Substitutions in an antibody Fv modelled against a DUF3060 protein

The target is a DUF3060 domain-containing protein from Sphingomonadales, possibly one domain of it: MRLIRRVTVMAVAAVGLASLSAYAQDSFQGAGQNSQLDCAGKSAEIVGADNDLVITGACQRLEIQGASNRIRVDMAKNGIIEVTGASNTIHWTTPDGSRPRLRVTGAANRISGKAR

The starting Fv, numbered sequentially along each chain, is: VH: QVQLTESGPGLVAPSQSLSITCTVSGFSLTKYDAHWVRQPPGKGLEWLVVIDDEDYKLYNSALKSRLSISKDNSKSQVFLKMNSLQTDDTAMYYCARQRKSAYWGQGTTLTVSS VL: DIELTQSPATLSVTPGDSVSLSCRASQSILFALHWYQQKSHESPRLLIKYASTLDSGIPSRFSGSGSGTDFTLSINSVETEDFGMYFCQQPYGNSYTFGGGTKLEIK

Modelled complex:
Amino acid sequence: MRLIRRVTVMAVAAVGLASLSAYAQDSFQGAGQNSQLDCAGKSAEIVGADNDLVITGACQRLEIQGASNRIRVDMAKNGIIEVTGASNTIHWTTPDGSRPRLRVTGAANRISGKAR
Amino acid sequence: QVQLTESGPGLVAPSQSLSITCTVSGFSLTKYDAHWVRQPPGKGLEWLVVIDDEDYKLYNSALKSRLSISKDNSKSQVFLKMNSLQTDDTAMYYCARQRKSAYWGQGTTLTVSS
Amino acid sequence: DIELTQSPATLSVTPGDSVSLSCRASQSILFALHWYQQKSHESPRLLIKYASTLDSGIPSRFSGSGSGTDFTLSINSVETEDFGMYFCQQPYGNSYTFGGGTKLEIK
Repeated sequence: MRLIRRVTVMAVAAVGLASLSAYAQDSFQGAGQNSQLDCAGKSAEIVGADNDLVITGACQRLEIQGASNRIRVDMAKNGIIEVTGASNTIHWTTPDGSRPRLRVTGAANRISGKAR
Repeated sequence: QVQLTESGPGLVAPSQSLSITCTVSGFSLTKYDAHWVRQPPGKGLEWLVVIDDEDYKLYNSALKSRLSISKDNSKSQVFLKMNSLQTDDTAMYYCARQRKSAYWGQGTTLTVSS
Repeated sequence: DIELTQSPATLSVTPGDSVSLSCRASQSILFALHWYQQKSHESPRLLIKYASTLDSGIPSRFSGSGSGTDFTLSINSVETEDFGMYFCQQPYGNSYTFGGGTKLEIK
């Protein structure tokens, strides 16, 4: 199992020198792994196949590129789930049961959810 | 140790129904998929059906009207039923798990003959 | 249904040769393509999953490549134990079809 943290570097110029701000985003890459991730109110990216993942932390964005992943994810209200791949199963929850926005490319992906 | 073992009737008359059982051990059907695949003598592989850990089912489209799959998680068993058998249903029938690492049973032979 | 066409139908080689087997899908299946080996009187054995990922315990002389519609299984330096049938399968569509197979035989 690999957990790869993506650091989004936003260069901020100030008078003199800008302080660099980095925003950690959990990025998971694996095959056949069982793991738990924490969005910490931000985003998660999943790349791989045959993974079983539990994702907590009220994700604003979940991105999946892969196949046959099984994902349970705690989504923020008004979040987005993006899937590219095949035969992924995603069970989301939101505080009020509202459905995340979905963008799905591929076949046989199943995305469903309920109130938390 | 992961194992899958098929058992079935061996010989069945045309127009009758097939029932075969796959008994699994070393993993839970509440966490993994189960597939049925057949192979006529001297021919290639034909995928039949899958049932996943949440009872979602996907069937070979050409055979869907004759197939059903079910499982009993507490007994670690997966059941295949096929109706209206004909002689060209004669084949070796395998059950298999594909997620994480693949495992196949030894297969059970079905002969459809009068 | 998505058709998988394997070529050649038969491939005759000498141990030590390197070979490539082709599987072509009738429509894009992204990377969703498995490769199986089947020896005489045995159950199929998964070699490669999702185009390029070796299954556990498979020798590194096997490799897979391709995406979309064209896929290749490569065997670097064929060993005597590698002779047999090779099938591709797509777990992408509404029916997880197999290709017709390629027979790898000794020359």

All structures are generated by modelling, and all effects on binding are predicted from them rather than measured.

Trial 1 introduces VH K100F in CDR-H3, and predicted affinity falls sharply. The lysine forms a salt bridge with target D52, hydrogen-bonds to N34 and the backbones of Q33 and D50, and rests against G32. The variant cannot be placed reliably on the target, probably because a phenyl ring offers this acidic, polar site neither charge nor hydrogen bonds.

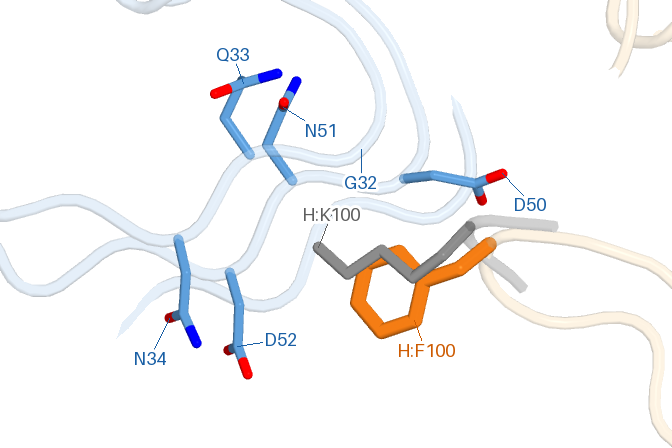
VH K100F near target N34, D50 and D52, with the old side chain in gray, the new one in orange and target residues in blue. Only one of the repeated predictions is pictured each time, with dashes for its possible hydrogen bonds; the discussion ignores those that don't recur across predictions.

In trial 2, VL Y96H in CDR-L3 is predicted to bind better than the starting design. The tyrosine hydrogen-bonds to target S87, whereas the histidine has no persistent partner, and VH E54 also stops packing against target H91. These contacts do not explain the gain. The variant becomes the template.

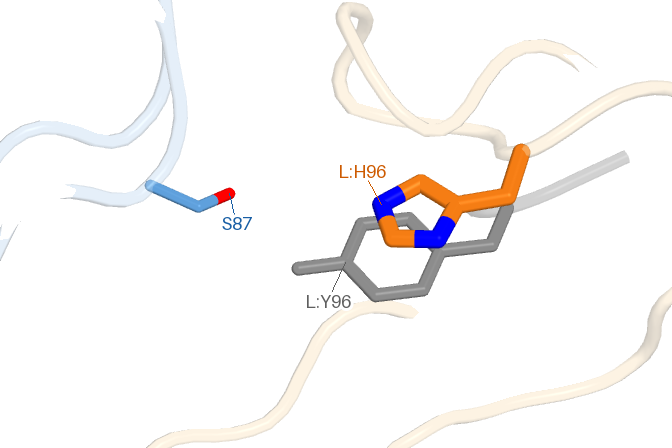
VL Y96H beside target S87.

Trial 3 tests VH R99N in CDR-H3, which is predicted to bind much more weakly. The arginine pairs with target D52 and hydrogen-bonds to the backbones of D50, N51 and S68, despite the like charge of R70 nearby. Asparagine only grazes target D50 and R70, and packing by VH D53 and VL Y92 is reduced. The site appears to need arginine's reach and charge.

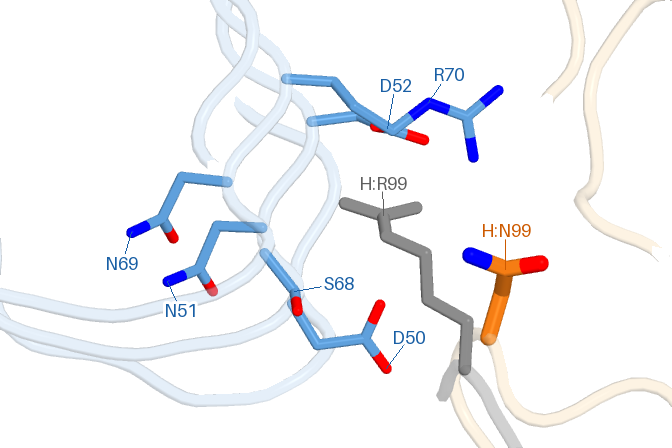
VH R99N among target D50, D52, S68 and R70.

Trial 4 combines VL L30F, L54R and P91L, one in each light-chain CDR, and predicted affinity is essentially unchanged. Position 30 moves from target T84 to Q65, position 91 trades marginal contact with A86 and S87 for marginal contact with A67 and S68, and position 54 stays unengaged. VH R99 gains a salt bridge to target D50, while VL Y50 loses its hydrogen bond to S68. Gains and losses may cancel, and the template is kept.

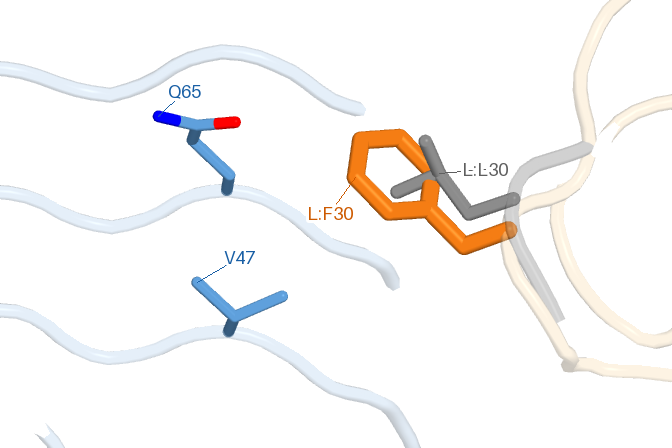
VL L30F near target V47 and Q65, with the template superposed on the variant's pose.

With VH K31W in CDR-H1 and VH E54Q in CDR-H2, trial 5 underperforms in silico. Position 31 keeps its backbone hydrogen bond to target R70. The neutral glutamine, however, gives up the glutamate's salt bridge to target R110 and hydrogen bond to H91. That loss is the likelier cause, although the substitutions are not tested separately.

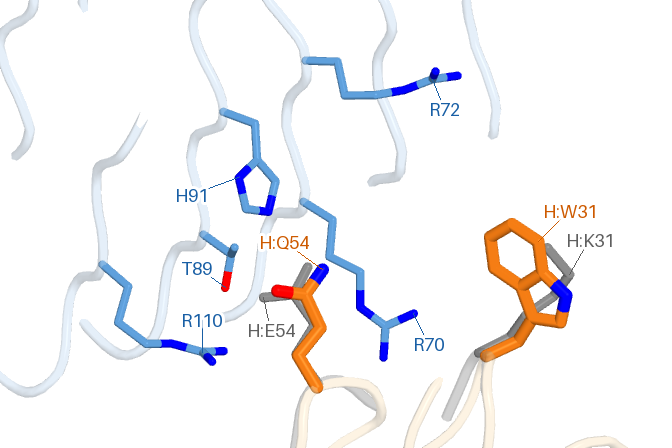
VH E54Q and K31W with target R70, H91 and R110.

Trial 6 pairs VH R99F with VL Y50G in CDR-L2, and predicted affinity decreases steeply. No dependable binding pose emerges. Phenylalanine cannot reproduce the arginine's polar network, and glycine removes a ring that lies against target A49 and A67 and hydrogen-bonds to D50 and S68. Either loss could be responsible.

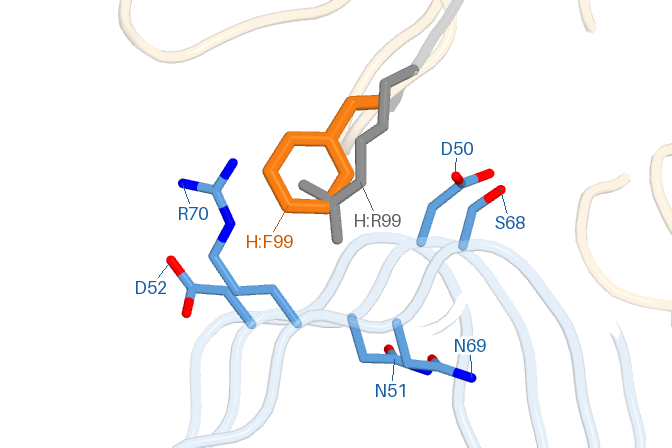
VH R99F near target D50, D52, S68 and R70.

In trial 7, VH K31D, VL L30F and VL D55E in CDR-L2 leave predicted affinity about level. The hydrogen bond from VH position 31 to target R70 survives charge reversal, as expected for a main-chain contact. VL F30 extends the leucine's contact with target T84 to G85, and VL position 55 remains uninvolved. None is carried forward.

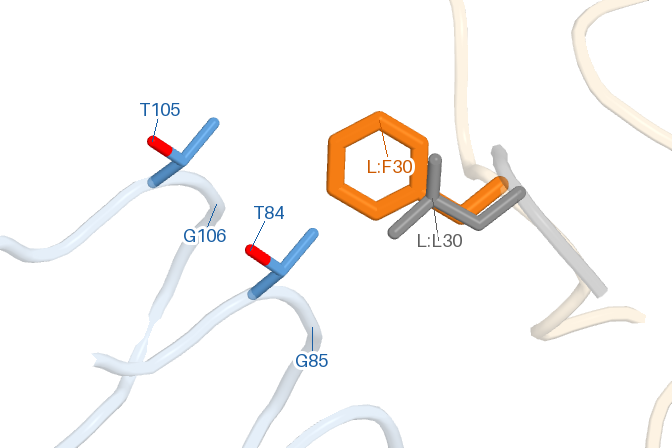
VL L30F beside target T84 and G85.

Trial 8, VH R99D with VL Y92N in CDR-L3, is predicted to bind far worse. The model gives no trustworthy placement. Aspartate would bring a negative charge to where arginine pairs with target D52, and asparagine removes a ring lying against target A86 and G106. Given trial 3, losing the arginine may be sufficient.

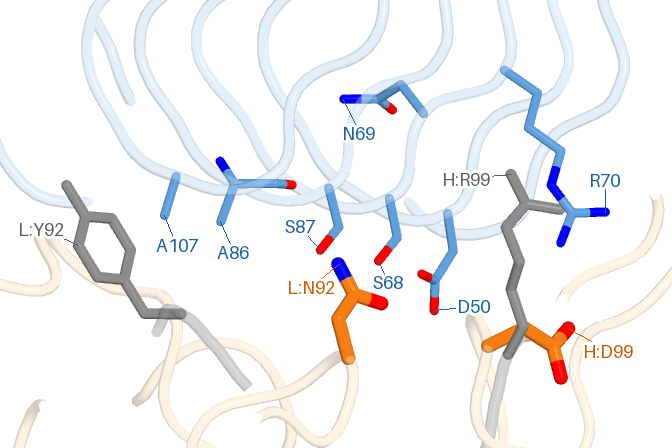
VL Y92N and VH R99D near target D50, R70 and A86, with the variant superposed on the template's pose.

Trial 9 makes VH Y56F in CDR-H2, VH K100R and VL Y50M, and the variant underperforms by a wide margin in silico. Its pose is too uncertain to assign contacts. In the template, VH Y56 lies against target R110, VH K100 pairs with D52 and VL Y50 hydrogen-bonds to D50 and S68. Arginine keeps the charge but may fit the lysine's site poorly, and methionine lacks both ring and hydroxyl; the effects cannot be separated.

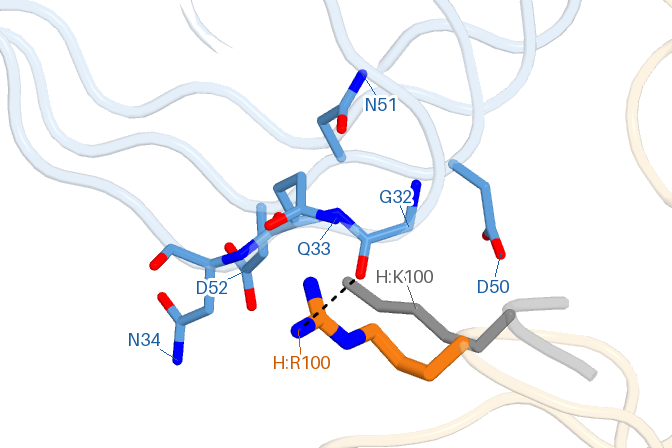
VH K100R among target G32, N34, D50 and D52.

Trial 10 introduces VH D53W in CDR-H2 and VL N94F in CDR-L3, and predicted affinity rises. Tryptophan gives up the aspartate's salt bridge to target R70 but lies against both R70 and T89, while VH D33 now supplies a salt bridge to R70. Phenylalanine covers target A107 and A108, where asparagine only brushes A108. VH R99 adds bonds to target D50 and S68, although VH K100 and VL Y50 lose hydrogen bonds to Q33 and S68, respectively. Broader aromatic packing plausibly underlies the gain, and both substitutions enter the template.

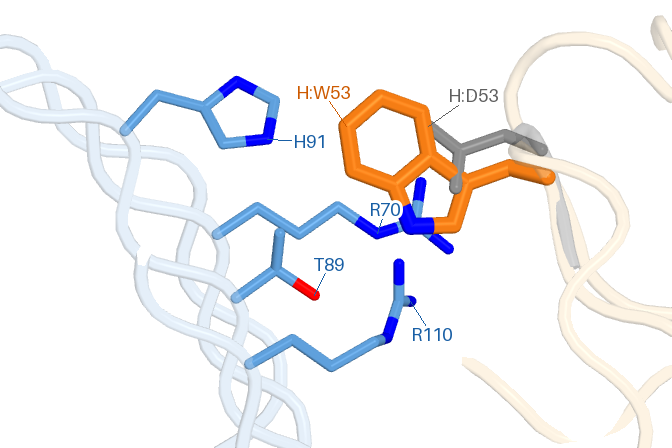
VH D53W near target R70 and T89.

In trial 11, VH Y32V in CDR-H1, VL F31Y in CDR-L1 and VL F94I together lower predicted affinity greatly. Valine loses a faint contact with target R70, and isoleucine still covers A107 and A108. VL position 31 leaves target G48 and G66 for Q29 and A31, while VH K31 and R99 lose hydrogen bonds to target R70, N51 and S68. The rearrangement suggests a poorer overall fit, without identifying which substitution causes it.

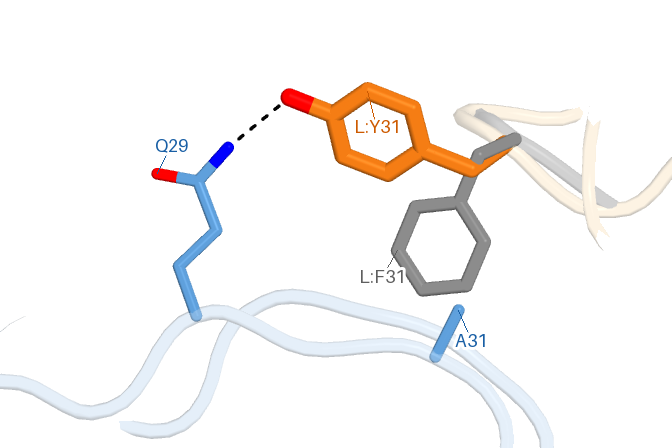
VL F31Y near target Q29 and A31, with the template superposed on the variant's pose.

Trial 12 tests VL T53I alone in CDR-L2, with no appreciable change in predicted affinity. Threonine makes no lasting contact, and isoleucine only skims target M1 and A31, probably burying too little surface to matter. The template stands.

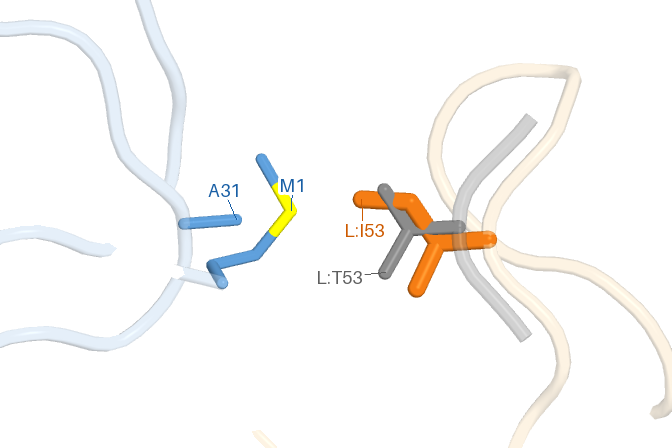
VL T53I near target M1 and A31.

For VH D33F in CDR-H1 with VL Y92N, trial 13 shows a large fall in predicted affinity. Phenylalanine meets target S68 in place of the aspartate's salt bridge to R70, and VL position 92 moves from target G85 and A86 to A67. The binder shifts, and VH K31, W53 and R99 all lose contacts. The acid, the tyrosine or both may hold the Fv in register.

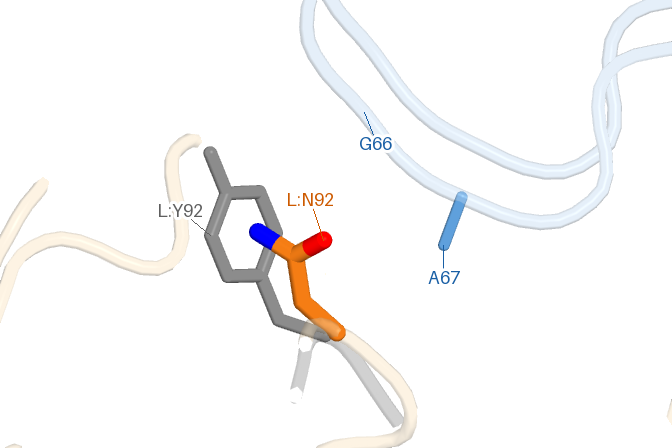
VL Y92N near target G66 and A67, with the template superposed on the variant's pose.

Trial 14 makes the single substitution VL Y50K, and the variant is predicted to bind much worse. Tyrosine lies across target A49, D50 and A67 and hydrogen-bonds to D50. Lysine retains only A49 and forms no salt bridge with the nearby aspartate, and VH R99 loses a hydrogen bond to target S68. A broad ring with a hydroxyl seems to suit this patch better than a flexible cation.

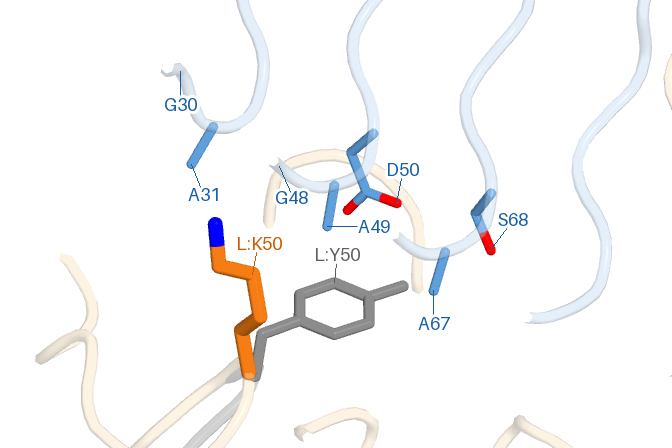
VL Y50K among target A49, D50, A67 and S68.

VH K31S, in trial 15, is predicted to bind about as well as the template and is not adopted. Serine preserves the backbone hydrogen bond to target R70, as tryptophan and aspartate do, suggesting that this side chain contributes little.

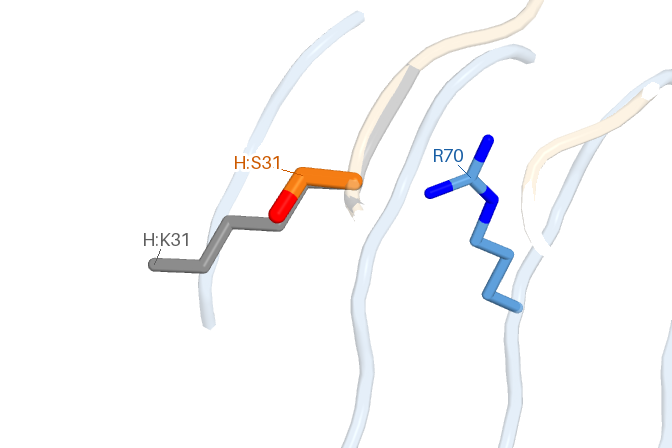
VH K31S beside target R70.

Trial 16 combines VH Y56F, VL F31Y and VL F94W, and predicted affinity decreases. VH F56 still rests against target R110, and VL W94 against A107 and A108. VL Y31 keeps its contact with target G66 and exchanges packing against G48 for hydrogen bonds to the G48 and Q65 backbones. The contacts offer no clear explanation, but they show that added hydrogen bonds need not improve a prediction.

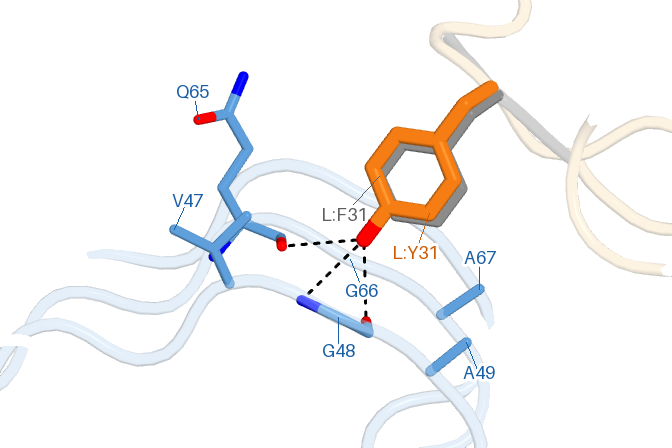
VL F31Y near target G48, Q65 and G66.

In trial 17, VL F94Y leaves predicted affinity much the same. The ring still covers target A107 and A108, and the tyrosine adds a hydrogen bond to the A108 backbone, perhaps only replacing one to water. The template retains phenylalanine.

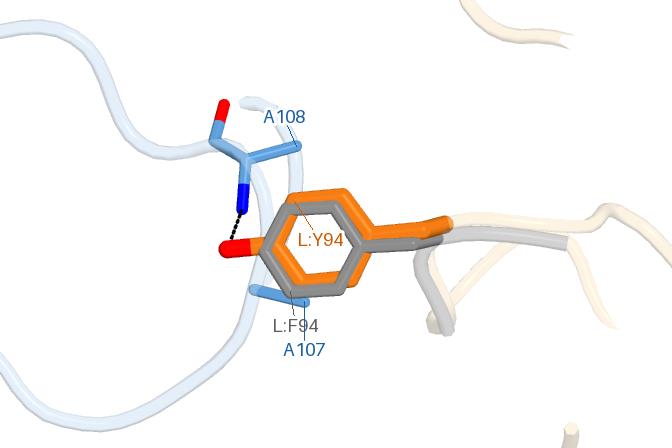
VL F94Y beside target A107 and A108.

Trial 18 brings together VH Y56F, VL A32V in CDR-L1 and VL T53I, and the variant outperforms the template in silico. VH F56 keeps the contact with target R110, and VL I53 only brushes A31. Valine reaches target A67, where alanine makes no consistent contact. Because T53I alone is neutral and Y56F adds no partner, this new nonpolar contact is a plausible source of the gain, though it is not isolated. All three substitutions are kept.

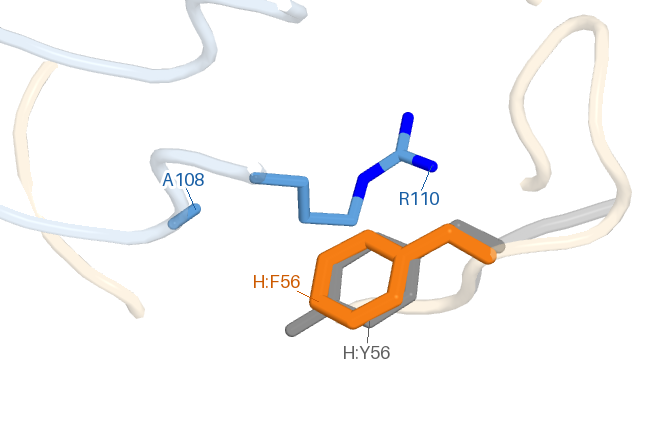
VH Y56F near target A108 and R110.

The trial 18 variant is the best overall, with a confidently modelled interface and much higher predicted affinity than the starting design. It carries VH D53W and Y56F and VL A32V, T53I, N94F and Y96H: VH: QVQLTESGPGLVAPSQSLSITCTVSGFSLTKYDAHWVRQPPGKGLEWLVVIDWEDFKLYNSALKSRLSISKDNSKSQVFLKMNSLQTDDTAMYYCARQRKSAYWGQGTTLTVSS VL: DIELTQSPATLSVTPGDSVSLSCRASQSILFVLHWYQQKSHESPRLLIKYASILDSGIPSRFSGSGSGTDFTLSINSVETEDFGMYFCQQPYGFSHTFGGGTKLEIK

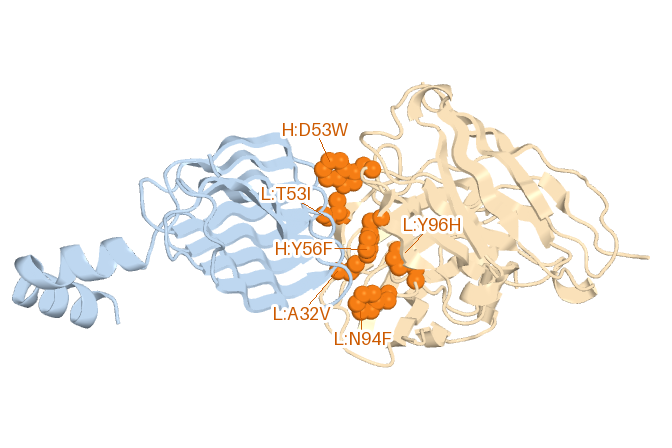
The final complex, with the target in pale blue, the Fv in pale orange and side chains that differ from the start as orange spheres.

The predictions favor a binder that meets the acidic, polar site around target N34, D50 and D52 with VH R99 and K100, and covers target A49 and D50 with VL Y50. Single substitutions at each of these positions are predicted to be very costly. On weaker evidence from combined substitutions, they also favor acids at VH D33 and E54, facing target R70 and R110, alongside the rings of VH W53 and F56.

The target's glycine- and alanine-rich surface appears to suit nonpolar packing: VL F31 against G48 and G66, V32 against A67, Y92 against G85 and A86, and phenylalanine or tyrosine at VL position 94 against A107 and A108. Histidine is favored over tyrosine at VL position 96, for reasons that remain unclear, while VH position 31 and VL positions 30 and 53 seem permissive. The predictions argue against replacing the CDR-H3 cations or VL Y50 and, less firmly, against neutralizing those acids, shrinking VL Y92 or adding a hydroxyl to VL F31.